Substitutions in a minibinder against a FeoA-like protein

The target is the ferrous iron transporter FeoA-like domain-containing protein from Thiotrichales.

Target sequence: MTPQTGSVLALSQMHEAGLAHIHKIDTDTPTRIRLLGMGIGKGSHIEILRNRMGDIVMGSGNNRISLGRSITEHIVVHVKG

Starting binder sequence: MSAVEEAELILKGEMILGHPDEKTGRLLSQISVESAKNFLNFLEDQRKRGAISAKEAEEAKAIINKLIERLKKLEQ

Folding the sequences together gives this model.
């Protein structure tokens, strides 16, 4: 399945090499604040570098970030076209 | 990117960690003995789920154990 521009997915479902931006973060507030401190917030542009059953490594700017699936399941992204 | 490559970036301090603590659920983003040990548990989970091979898990864990030993000396 190849999502089109404007498609909305859980981050955990993104394919490797996929490009997206963060639409919203549906975690508890302490987790969302910590993600913001890591540079992960609404509107952040990301590239998926690895997806292993929901465990994601992604690039955002010059940073590389490893996120577990318990977090990536609750991050909603817009796929970039 | 492989789990070994991910572990190498963590060892170099070039990867930001976003894995919740096993006991508290709190996101452990700073590299420390605590977050490195949490990442070992994450690698074992991936091995158990079949997401990475036993060989890749062992190699990645060896890299993280090297990091833990280095960090323990600094925390002394």
């Amino acid at each position: 399945m190849t999502p089109q521009t404007g498609s909305v997915l859980a981050l955990s479902q993104m394919h490797e090499a996929g490009l997206a931006h963060i639409h919203k973060i549906d975690t508890d507030t302490p987790t969302r604040i910590r993600l913001l401190g890591m540079g992960i917030g609404k509107g952040s542009h990301i590239e998926i570098l690895r997806n292993r059953m929901g465990d994601i490594v992604m690039g955002s700017g010059n940073n590389r970030i490893s996120l577990g699936r318990s977090i990536t399941e609750h991050i909603v992204v817009h796929v970039k076209g | 990117m492989s789990a070994v490559e991910e572990a190498e970036l963590i060892l170099k301090g070039e990867m930001i960690l976003g894995h919740p603590d096993e006991k508290t659920g709190r996101l452990l983003s700073q590299i420390s003995v605590e977050s490195a040990k949490n990442f070992l548990n994450f690698l074992e989970d991936q091995r158990k789920r079949g997401a990475i091979s036993a060989k890749e898990a062992e190699e990645a864990k060896a890299i993280i154990n090297k990091l833990i030993e280095r960090l323990k000396k600094l925390e002394q």

All structures and effects here come from comparing computer predictions of the interface, and none is measured.

What happens with F39Y, which adds a hydroxyl to a ring in the binder's second helix that only grazes target Ser66? The substitution is predicted to be neutral, so the starting design remains the reference, the best design so far. Tyr39 makes the same marginal contact, which suggests that the hydroxyl finds little to do.

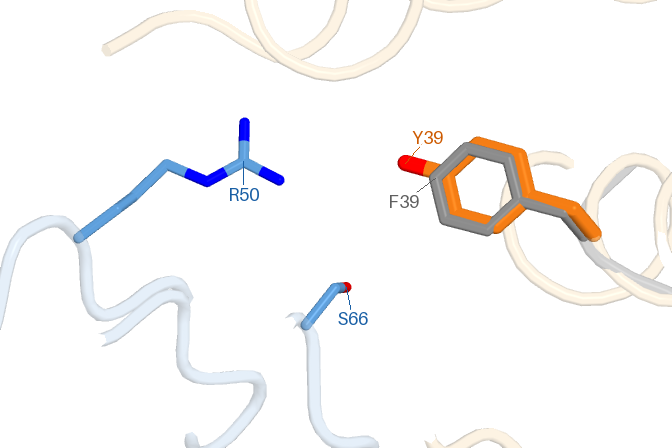
F39Y near target Arg50 and Ser66, with the old side chain in gray, the new one in orange and target residues in blue. In every panel, a dashed line is a polar contact in that particular model; the text counts only contacts that most of the models share.

Binder Pro20, in a loop, rests on target Ile71, while binder Arg49, in the second helix, forms a salt bridge with target Asp55, hydrogen-bonds to the backbone of Met53 and lies against Arg69. How do P20L and R49N fare together? Predicted binding is reduced, and the reference stands. The variant cannot be placed reliably on the target. Either a looser loop or the loss of a charge pair could be responsible.

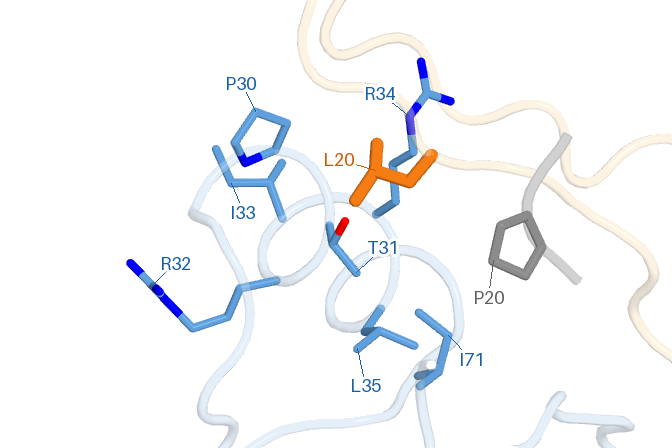
P20L laid onto the reference pose, near target Thr31, Arg34, Leu35 and Ile71.

Gly18, in the binder's strand, makes backbone hydrogen bonds with target Ser66 and Gly68. What does G18A do? It brings a large predicted gain, and this variant becomes the reference. Ala18 keeps those bonds and sets its methyl group against target Met38 and Leu67. Nearby, binder Leu27 replaces binder Ser29 against Met38, and binder His19 gains a hydrogen bond to the Ser66 backbone. The methyl probably fills a small hydrophobic gap, and alanine may also steady the strand by being less flexible than glycine.

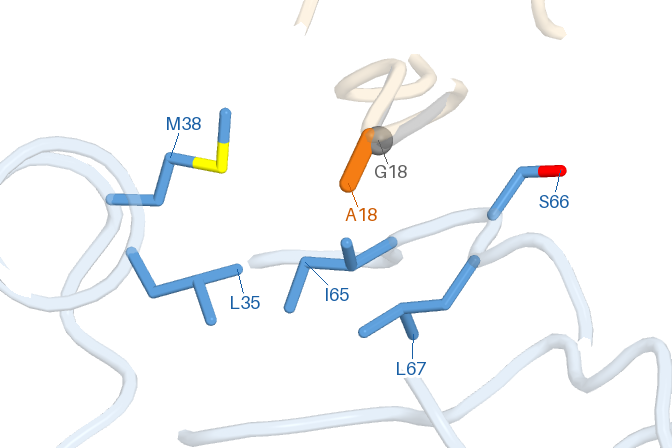
G18A among target Leu35, Met38, Ser66 and Leu67.

In the binder's first helix, Glu6 pairs with target Arg50, touches Val57 and hydrogen-bonds to Ser66. What follows from E6K? The substitution is predicted to be strongly deleterious and is not kept. No dependable bound arrangement emerges, most likely because lysine turns an attraction to Arg50 into a repulsion.

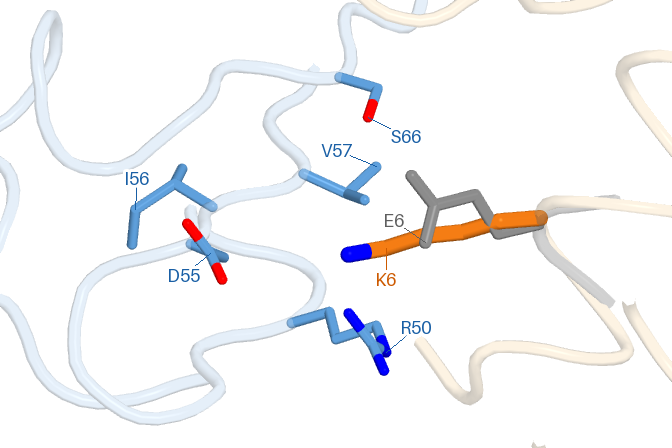
E6K laid onto the reference pose, near target Arg50, Val57 and Ser66.

What is the effect of Q46E, given that Gln46 in the binder's second helix hydrogen-bonds to target Arg50 and Asp55? Predicted binding is improved, and Glu46 joins Ala18 in the reference. The new carboxylate forms a salt bridge with target Arg52, which now also pairs with binder Glu6 and touches binder Ile52. These interactions appear to outweigh both the nearby negative charge of Asp55 and the loss of some contacts, including the backbone bond from binder Ala18 to target Gly68.

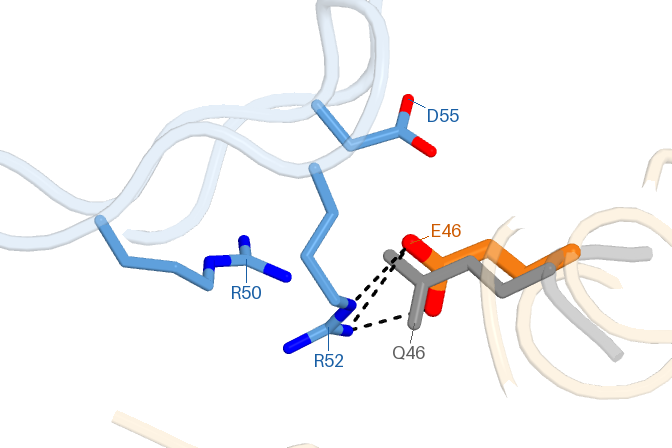
Q46E beside target Arg50, Arg52 and Asp55.

Binder Leu17 only brushes target Met38 and Ser66, and binder Phe39 is just as lightly engaged with Ser66. What comes of combining L17M with F39Y? The pair is predicted to be beneficial, and both substitutions enter the reference. Met17 and Tyr39 remain at the fringe of the interface, so the contacts do not explain the gain. The earlier neutral result for F39Y hints at a role for Met17, but L17M is not tested alone and the background has changed.

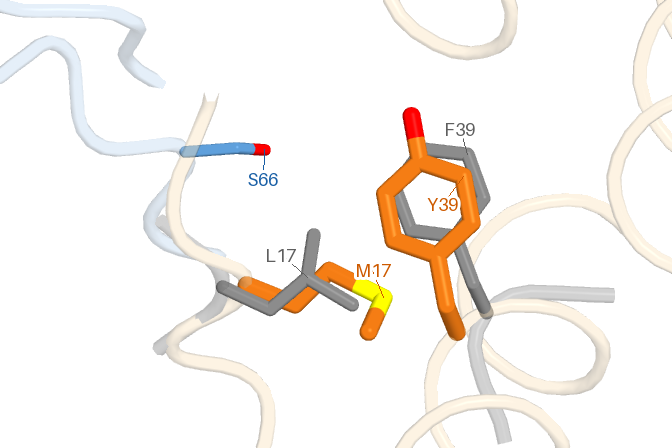
L17M and F39Y with target Ser66.

Suppose M17I alters that fringe strand position while E46K replaces the binder glutamate paired with target Arg52. How does the variant compare? It shows a large predicted loss, leaving the reference as it is. The binder has no well-defined placement. Repulsion between Lys46 and the target's Arg50 and Arg52 is a plausible cause, although the branched isoleucine may contribute.

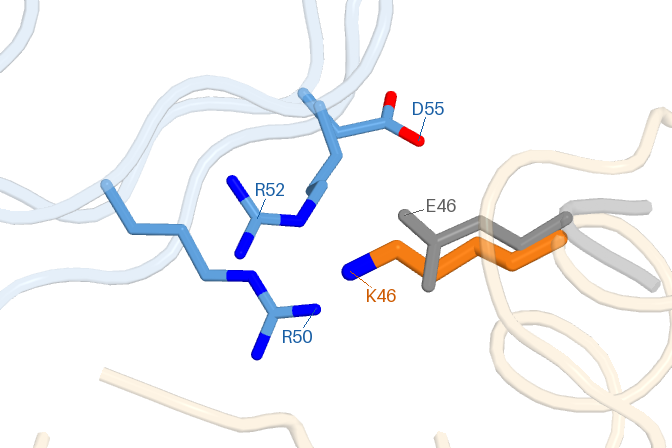
E46K near target Arg50, Arg52 and Asp55.

Binder Arg49 now bridges to target Asp55 and lies against target Arg69 despite their shared charge. What does R49Y change? Predicted binding is sharply reduced, and arginine stays. The modelled complex is too uncertain to assign contacts to Tyr49. Tyrosine offers a broad packing surface but no positive charge, so the missing salt bridge is a likely reason.

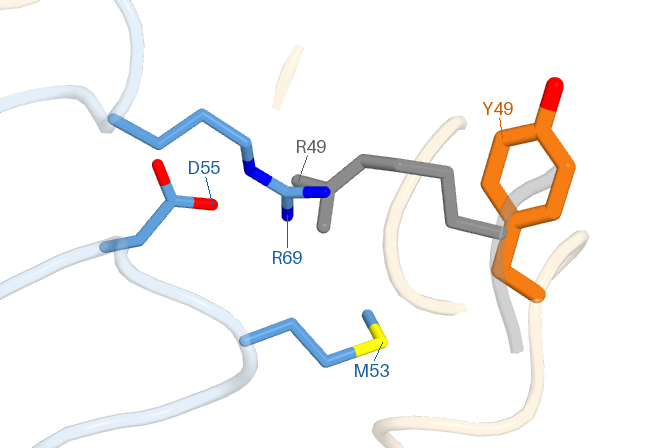
R49Y near target Met53, Asp55 and Arg69.

What if E46Q puts glutamine back where binder Glu46 pairs with target Arg52 and sits against Asp55? The result is a large predicted loss, so Glu46 is retained. Gln46 hydrogen-bonds to Asp55 but cannot form the salt bridge. In addition, binder Glu6 loses its pairing with target Arg50, and binder Met1 leaves target Val57. Since glutamine and glutamate are nearly the same shape, the negative charge seems to be what matters, perhaps by organizing the neighboring arginines.

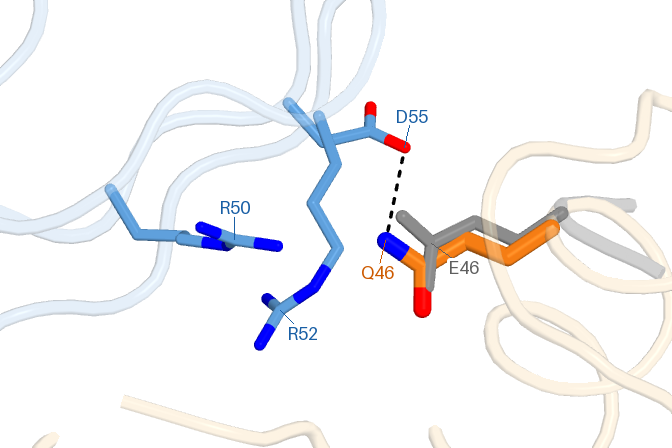
E46Q beside target Arg50, Arg52 and Asp55.

Leu9, in the binder's first helix, leans on target Arg64. How does L9W fare? It is predicted to be deleterious, and the reference keeps leucine. Trp9 still lies against Arg64 and finds no new partner. The contacts give no clear explanation, though the bulky ring may be harder to accommodate.

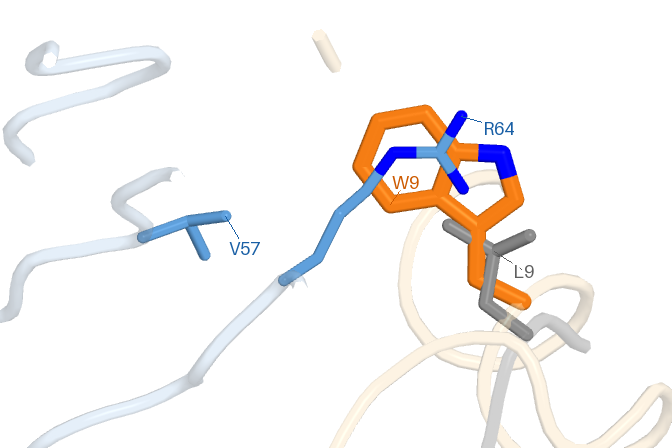
L9W near target Val57 and Arg64.

Binder Glu6 pairs with target Arg50 and Arg52 and touches Val57. Binder Ile16 nestles against target Met38, Asn63 and Ile65 while its backbone bonds to Arg64 and Ser66. What do E6M and I16V do together? Predicted binding is greatly reduced, and neither is carried forward. The variant finds no convincing position on the target. Methionine removes a charge and valine shortens a packing side chain, so either or both could account for the result.

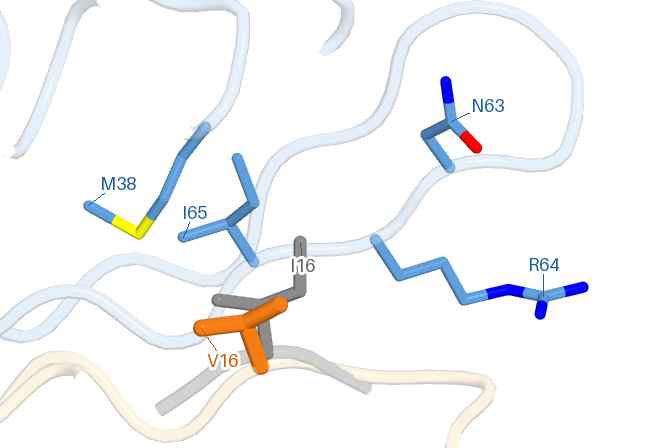
I16V among target Met38, Asn63, Arg64 and Ile65.

What is the outcome of P20G, in the binder loop where proline meets target Ile71? A large loss is predicted, and Pro20 stays. Gly20 makes no lasting contact with the target, and binder Leu27 also comes away from Ile71, although binder Ser29 returns to target Met38. Proline probably supplies both a packing surface and a backbone restraint that positions the rest of the loop. That would also fit the earlier variant containing Leu20.

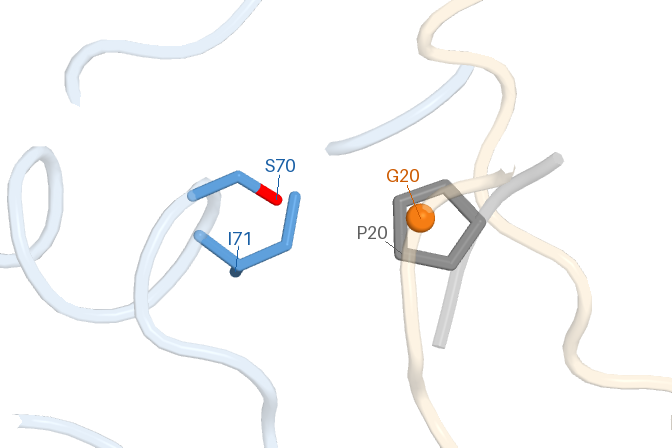
P20G beside target Ser70 and Ile71.

In the loops flanking the binder's strand, Glu14 forms a salt bridge with target Arg64, and His19 hydrogen-bonds to target Ser66 and Gly68 while touching Leu67. How does a variant with E14V and H19V perform? The combination is predicted to be strongly deleterious and is set aside. No trustworthy pose is obtained. Valine's side chain can form neither salt bridges nor hydrogen bonds, so lost polar contacts are a reasonable explanation, but the share of each position is unknown.

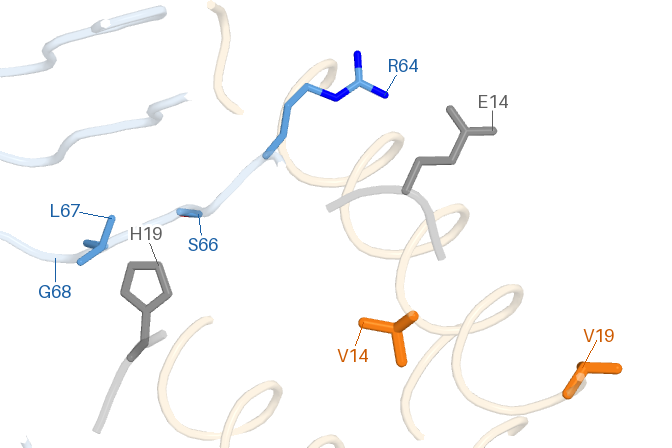
H19V and E14V laid onto the reference pose, with target Arg64, Ser66, Leu67 and Gly68.

What results from R49H, which places histidine where the binder's arginine pairs with target Asp55 and lies along Arg69? The prediction is a large loss, and the reference retains Arg49. His49 touches target Met53 instead, and the salt bridge is gone. Binder His19 loses contacts with target Leu67 and Gly68, and binder Glu46 no longer rests on Asp55, although binder Ala18 regains its bond to Gly68 and binder Arg26 meets target Arg34. Histidine is shorter and mostly uncharged. Together with the asparagine and tyrosine variants, this suggests that the position needs a long, positive side chain to reach Asp55.

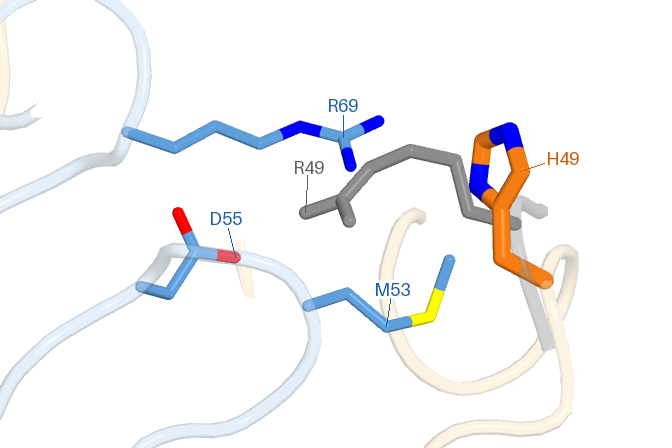
R49H near target Met53, Asp55 and Arg69.

What about H19S alone, which puts a small polar residue where the binder's histidine meets target Ser66, Leu67 and Gly68? Predicted binding is much reduced, and the reference is unaltered. The binder's placement is uncertain. Serine can form hydrogen bonds, but it is probably too short to reach the same partners and, like valine, has no ring to pack against them.

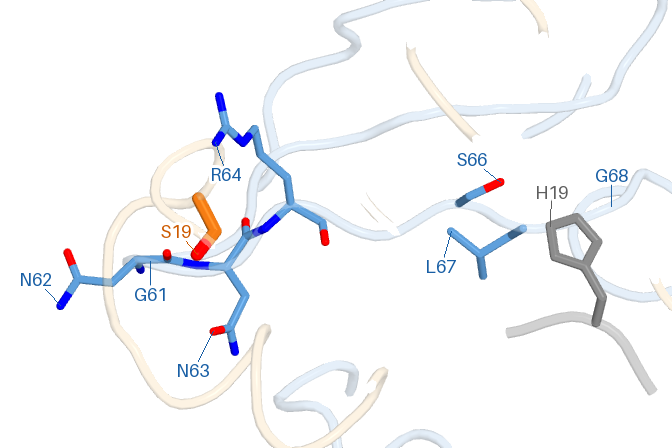
H19S laid onto the reference pose, near target Ser66, Leu67 and Gly68.

How does L9I, which exchanges the binder leucine resting on target Arg64 for its isomer, affect the complex? It is predicted to be strongly deleterious, so Leu9 remains. The variant settles into no reliable pose, leaving no contacts to explain the result. Isoleucine branches next to the backbone and suits a helix less well than leucine, so it may disturb the first helix or its packing. With tryptophan also disfavored, shape appears to matter here beyond hydrophobicity.

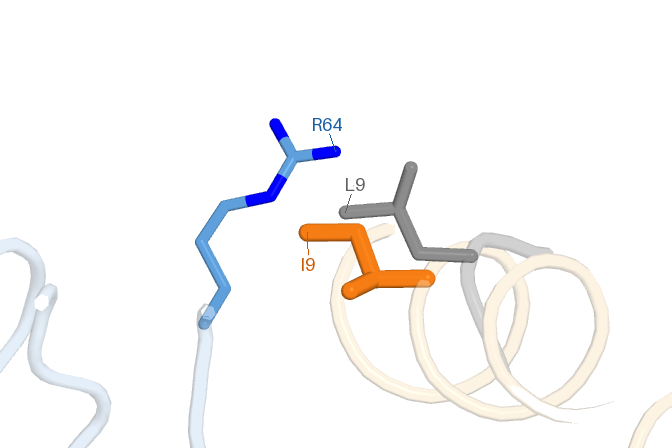
L9I laid onto the reference pose, beside target Arg64.

The best design overall carries L17M, G18A, F39Y and Q46E. Its predicted binding is greatly improved over the starting design, and its interface is modelled with confidence.

Final binder sequence: MSAVEEAELILKGEMIMAHPDEKTGRLLSQISVESAKNYLNFLEDERKRGAISAKEAEEAKAIINKLIERLKKLEQ

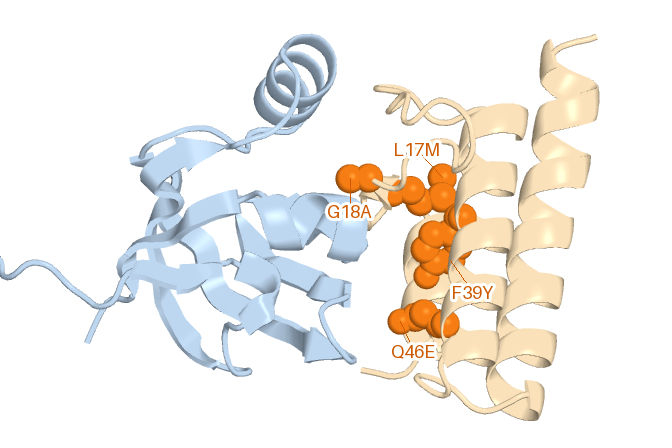
The whole final complex, with the target in pale blue, the binder in pale orange and the side chains that differ from the start as orange spheres.

Against this target, the predictions favor a binder strand whose backbone pairs with target Arg64 and Ser66, with Ile16 and the small methyl of Ala18 facing the hydrophobic patch around target Met38. In the following loop, they favor the hydrogen-bonding ring of His19 along target Ser66 to Gly68 and a rigid Pro20 on target Ile71, where binder Leu27 also packs. They also favor matched charges: glutamates at binder positions 6 and 46 for the target's Arg50 and Arg52 pair, and arginine at 49 for target Asp55. Leucine is preferred at binder position 9 beside target Arg64. Binder Glu14 pairs with that same arginine, although neither it nor Ile16 is tested alone, and Met17 and Tyr39 are supported only as a pair.

The predictions argue against lysine or uncharged residues at binder positions 6 and 46, uncharged residues at 49, glycine at 18 or 20, small side chains at 19, and bulky or beta-branched ones at 9.